User: The target is a DUF2267 domain-containing protein from Hyphomicrobiales, possibly a single domain of it, and the binder is a nanobody.

Target sequence: MSASDDLNYALQATQNWVSDLAWRLSWHDRERVFHTLIATLHALRDCLDCNEAVYIGAKMPALLRGLYYEGWHPGRPKARNRTSFLDRVHEGVRRDPAVDSEEIARCVLSQLADRFSAVEIEEAKAATSSVLHDLWPA

Starting nanobody: EVQLVESGGGLVQPGRSLTLSCAASGFTFSPAKMGWYRQAPGKQRELVAAIKRSRASIADSVKGRFTISRDNAKNSIYLQMNSLRPEDTALYYCAAELRRGRRSKTYWGQGTQVTVSS

Here is the predicted structure of the unmutated complex.
Amino acid sequence: MSASDDLNYALQATQNWVSDLAWRLSWHDRERVFHTLIATLHALRDCLDCNEAVYIGAKMPALLRGLYYEGWHPGRPKARNRTSFLDRVHEGVRRDPAVDSEEIARCVLSQLADRFSAVEIEEAKAATSSVLHDLWPA
Amino acid sequence: EVQLVESGGGLVQPGRSLTLSCAASGFTFSPAKMGWYRQAPGKQRELVAAIKRSRASIADSVKGRFTISRDNAKNSIYLQMNSLRPEDTALYYCAAELRRGRRSKTYWGQGTQVTVSS
């Protein structure tokens, strides 16, 4: 497999995530979906401790995981609570009052949950319960 | 087994109308989220319309021209496409999201071709 084929595969996997989120949200503007996904992943990354953030990132395709890590300051403590996380998600959609940041968070976490085994999702729920407890899919 | 069978595609002139149908089987139809995607050559697959129960969404690029509807008695969804344009040319796919325990899975049809050309 050529380097060009590998790069195309990485792009395709990221584009499939964008399309999947568009479906989950019933949104039709792919640019907005992409930016919302990235902003939500950044909000997630920044509201978890380093080990939790790395664990979650391991479930992403490589290009998307790179975008998830971009600009990250993992040694800097942040407020680790549900309200702060959802406020960051809402800021990522420019505080559009027509948009439900909780729904966005649930849809993105649902995408991640589909990459976990049954055991892994229970571990993720337990490890992130202080921030994400009720936002993971049931 | 889940099956989604699209029909109603074809070659039409700009400004004309088509109705796409998707017949579904192998699952409990009425609670399922259903939708239409399209993919033109060299382009990304795009969500055109979605419907869950009575709630529908439609892409801005086709708003006012396309309408999604659902008939639970026939286990079918439809896409009414009016005022067709050459940029609507694409392979149109039916999609269904089903709950599988605590998770959801999306199933796809094989697609039906719509070509809008003089």

Where is the binding site?

Reply: The structures and outcomes here all come from structure prediction, with no binding measurements behind them. Numbering is sequential along each chain, not by an antibody scheme.

The site has two patches. In one, target W23, S26 and H28 meet the nanobody's framework and all three CDR loops. In the other, target A113, D114, F116 and A138 meet CDR3. The starting nanobody is the baseline until a variant improves on it.

User: Does R102V/S104Y undermine what the baseline already does well?

Reply: Yes, predicted binding is far worse. In CDR3, R102 rests against target A138 and S104 grazes target D114. With a short valine and a bulky tyrosine in their places, the nanobody cannot be placed reliably, so contacts cannot show which mutation is responsible.

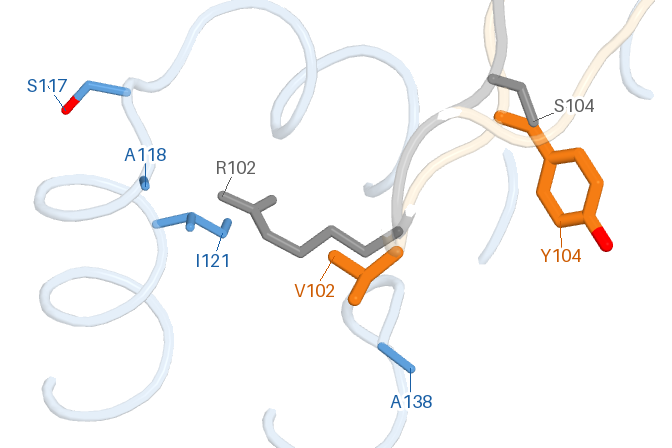
R102V/S104Y near target S117, A118, I121 and A138, with old side chains gray, new ones orange and target residues blue. The close-ups each come from a single predicted structure, whose polar contacts are dashed; the text goes by what most predictions agree on, which may be fewer bonds.

User: Does K33L retain less affinity than the baseline?

Reply: Yes, it is predicted to retain less. K33 in CDR1 lies against target W23 and hydrogen-bonds to that residue's backbone and to target S26. Leucine offers hydrocarbon but no side-chain donor, which probably explains the loss, though the variant's pose is uncertain.

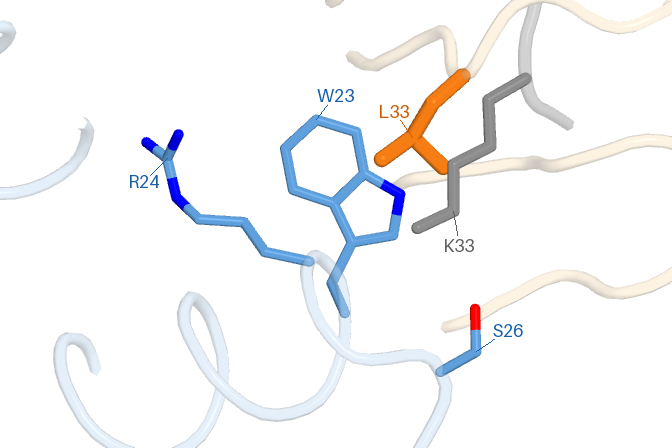
K33L beside target W23, R24 and S26.

User: Does S57N/I58Y enhance binding?

Reply: No, predicted binding is about the same, so the baseline stays. In CDR2, S57 and the backbone of I58 hydrogen-bond to target H28. The variant docks differently, with N57 brushing target S19 and Y58 finding no lasting contact. That shift makes the value of the original bonds hard to judge.

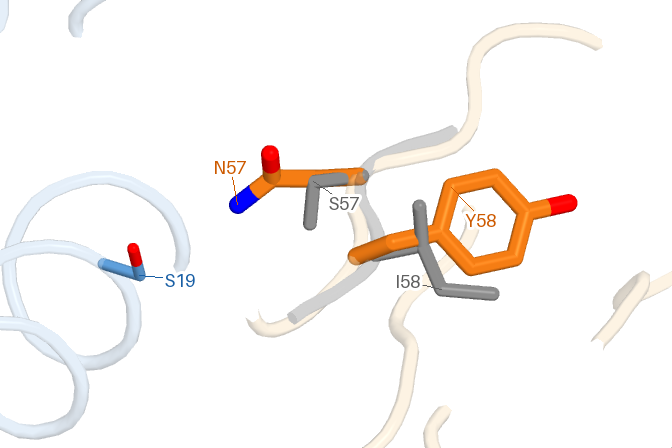
S57N/I58Y near target S19, with the old binder laid onto the new pose.

User: Is E97L a stronger binder than the baseline, or a weaker one?

Reply: A much stronger one by prediction, and it becomes the baseline. E97 in CDR3 sits against target W23, while leucine packs against both W23 and R24. A hydrophobic side chain probably suits the tryptophan ring and avoids the cost of burying a charge. Elsewhere, the backbone of nanobody S104 gains a hydrogen bond to target D114, while nanobody L47 loses its packing with target S26 and nanobody R103 its bond to target A113.

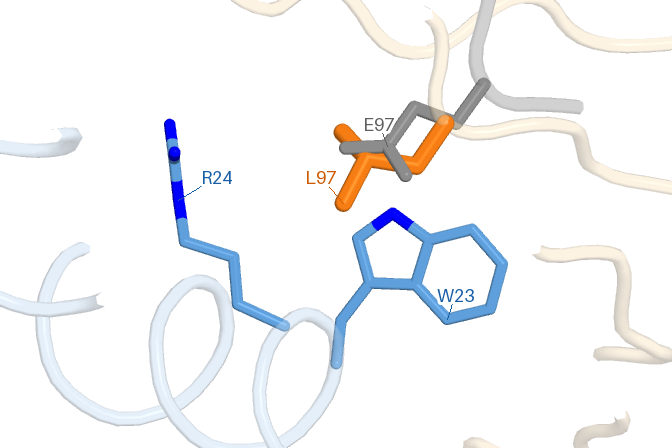
E97L beside target W23 and R24.

User: Does R103N undermine this new baseline?

Reply: Yes, the predicted loss is large. R103 in CDR3 hydrogen-bonds to the backbone of target D114 and F116, whereas asparagine merely rests against D114. The salt bridge from nanobody R102 to target E122 also goes. Asparagine can donate hydrogen bonds, but it is uncharged and probably too short to reach those carbonyls.

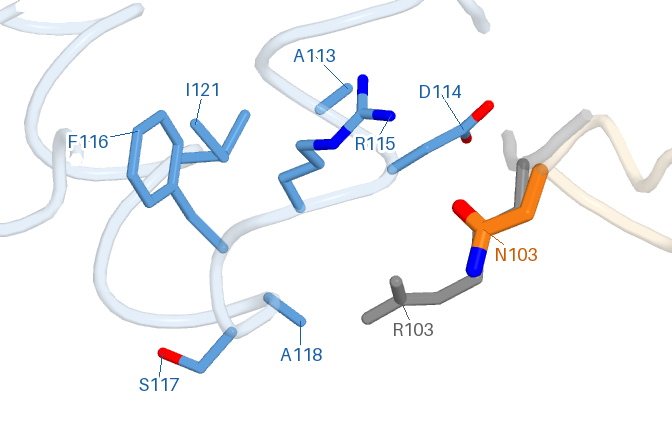
R103N with target A113 through A118 and I121.

User: Does R102V/R103K retain less affinity than the baseline?

Reply: No, it is predicted to hold more, and both mutations join E97L in the baseline. V102 keeps the packing against target A138 but gives up arginine's contact with target I121 and salt bridge to E122. K103 preserves the bonds to the backbone of target D114 and F116 and adds packing against D114. Lysine seems to fit this spot well, although neither mutation can be credited alone.

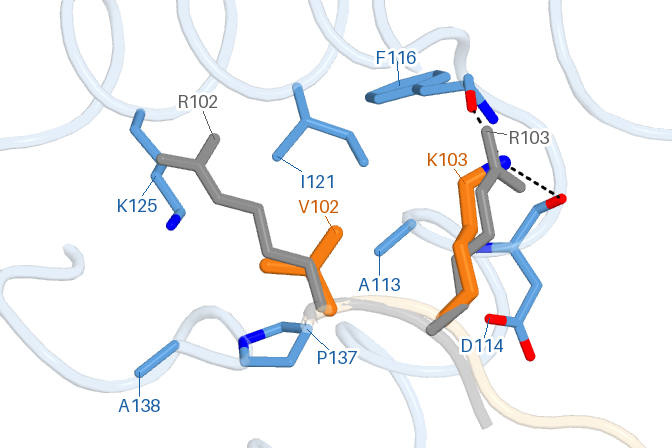
R102V/R103K among target residues including D114, F116, I121 and A138.

User: Does V102H/K103P enhance binding?

Reply: No, it sharply reduces predicted binding. H102 trades valine's packing against target A138 for hydrogen bonds to the backbone of target A113 and F116, and nanobody R99 gains contact with target P137. P103 still touches target D114 but loses lysine's hydrogen bonds. The new contacts apparently cannot make up for that loss, and proline may also distort CDR3.

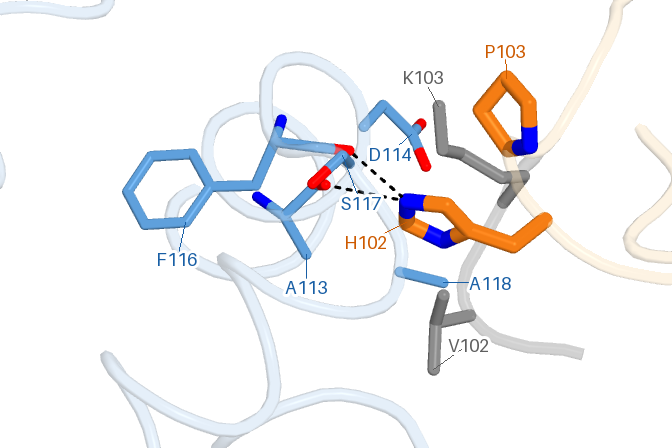
V102H/K103P near target A113, D114 and F116, with the old binder laid onto the new pose.

User: Which better describes A56T/K105R, stronger or weaker?

Reply: Neither; it is expected to bind about equally and is not kept. Position 56 in CDR2 and position 105 in CDR3 have no persistent contact with the target before or after, which fits their tolerance of these modest changes.

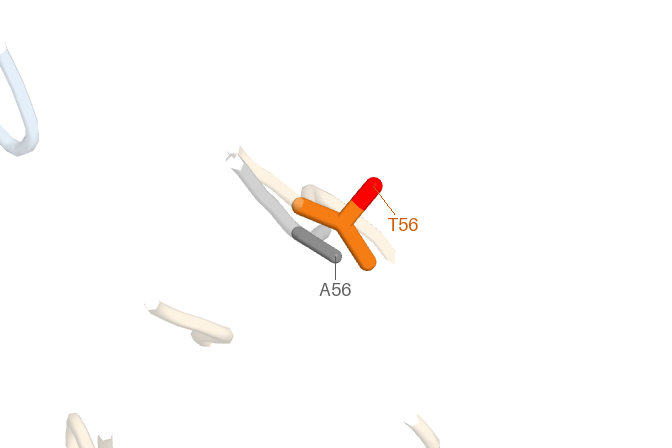
A56T, with no target residue close enough to draw.

User: Does G35K/I58T undermine what the baseline does well?

Reply: Yes, severely, according to the prediction. G35 in CDR1 just reaches target W23, and I58 in CDR2 now only skims target H28. The variant has no dependable pose. Lysine may crowd the tryptophan where glycine leaves room, but its effect cannot be separated from threonine's.

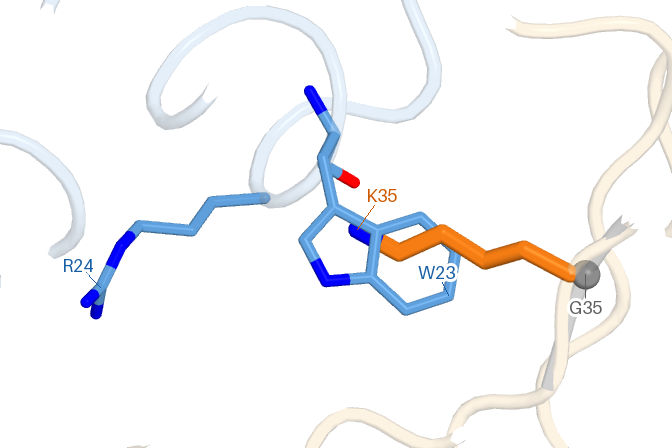
G35K near target W23 and R24, with the variant laid onto the earlier design's pose.

User: Does A50L/K103I retain less affinity?

Reply: Yes, its predicted affinity is far lower. A50 in CDR2 lightly touches target W23 and S26, and leucine packs against W23, but in a different docking arrangement. I103 loses lysine's bonds to target D114 and F116 and only grazes target R106. Losing that anchor, adding bulk beside W23, or both could displace the nanobody.

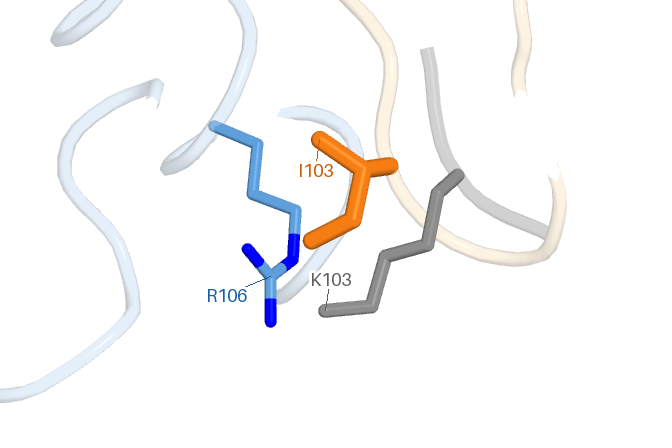
K103I near target R106, with the old binder laid onto the new pose.

User: Does G35D enhance binding?

Reply: No, modelled binding drops steeply. Glycine sits at the edge of target W23, and with aspartate there no trustworthy pose emerges. This time the mutation stands alone, so position 35 itself is sensitive. Added bulk or a buried charge beside the ring is a plausible cause.

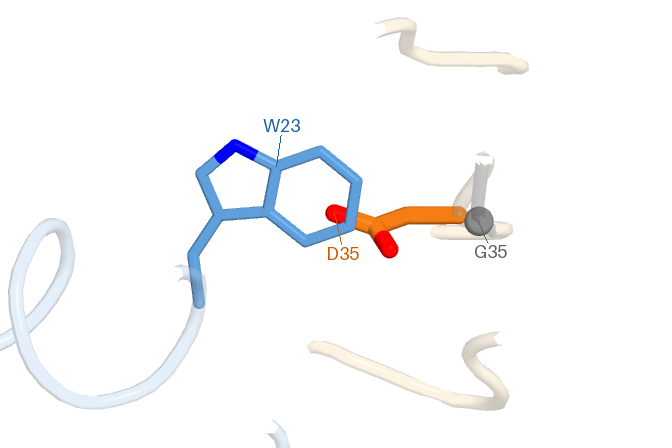
G35D near target W23, with the variant laid onto the earlier design's pose.

User: Is I58V stronger or weaker than the baseline?

Reply: Neither; the prediction is about the same, and isoleucine stays. Both side chains are branched and hydrophobic, and either residue only brushes target H28. The backbone hydrogen bond from framework L47 to target H28 disappears at no evident cost.

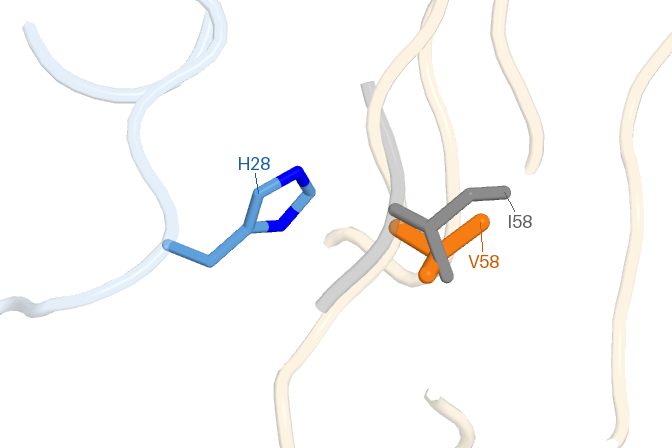
I58V beside target H28.

User: Does K103M undermine the baseline's hold on the target?

Reply: Yes, it is predicted to weaken it greatly. Methionine packs against target D114 as lysine does, but cannot donate hydrogen bonds to the backbone of D114 and F116. Nanobody S57 also loses its bond to the backbone of target S26. Because methionine is close to lysine in size, the charged amino group is probably what matters.

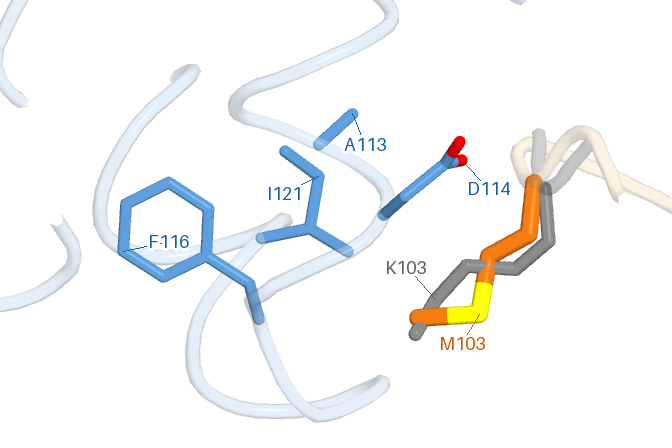
K103M near target A113, D114, F116 and I121.

User: Does G35W/S104E retain less affinity?

Reply: Yes, much less is predicted. Nanobody W35 packs against target W23 and R24, where glycine hardly touches W23, but the pose changes. E104 in CDR3 loses serine's backbone bond to target D114 and only skims target C107, P137 and A138. The large ring may push the nanobody out of position, though glutamate could also be unwelcome near the acidic D114.

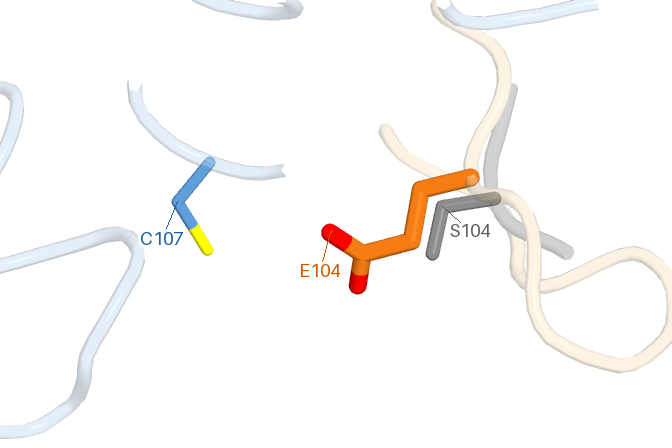
S104E near target C107, with the old binder laid onto the new pose.

User: Does A95S/T106P enhance binding?

Reply: No, computed binding is far weaker. In CDR3, A95 and T106 both lie against target W23, and T106 hydrogen-bonds to it. S95 keeps its packing and adds a hydrogen bond to W23, but P106 only grazes target D20 and W23.

In the framework, Y37 gains bonds to the backbone of target S19 and W23, and Q44 gains packing with target Q15. Meanwhile, nanobody S57 and K103 lose their bonds to the backbone of target S26 and D114, respectively. Proline may disturb the loop as well as remove a useful hydroxyl, but the pair leaves the cause open.

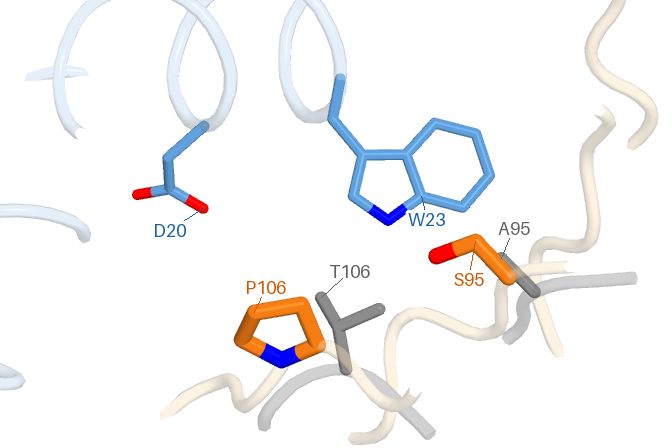
A95S/T106P beside target D20 and W23.

User: Which design comes out best overall?

Reply: The E97L/R102V/R103K variant, which has a confidently modelled interface and is predicted to bind far better than the starting nanobody.

Its sequence: EVQLVESGGGLVQPGRSLTLSCAASGFTFSPAKMGWYRQAPGKQRELVAAIKRSRASIADSVKGRFTISRDNAKNSIYLQMNSLRPEDTALYYCAALLRRGVKSKTYWGQGTQVTVSS

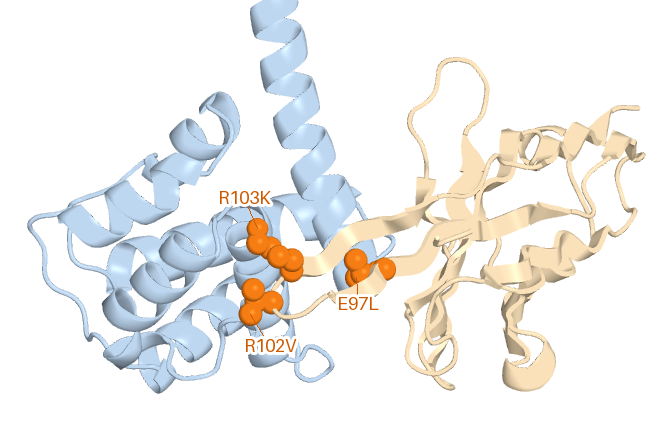
The whole final complex, with the target pale blue, the binder pale orange and the E97L/R102V/R103K side chains as orange spheres.

User: What does this target want from a binder?

Reply: The predictions favor a snug enclosure for target W23, formed by nanobody K33, Y37, L47, A95, L97 and T106. The clearest gain comes from hydrophobic leucine in place of glutamate at 97, while K33 and T106 supply hydrogen bonds along with packing. Nearby, nanobody L47, S57 and A59 hold target H28.

At the other patch, they favor a long, positively charged donor at nanobody position 103, lysine or arginine, reaching the backbone of target D114 and F116. Beside it, V102 packs against target A138 and the backbone of S104 bonds to target D114.

Nanobody positions 56, 58 and 105 appear to tolerate conservative changes without benefit. The predictions argue against uncharged replacements at 103, leucine at 33, and charged or bulky side chains in place of G35. They also discourage proline at 103 or 106, though that evidence comes only from paired mutations.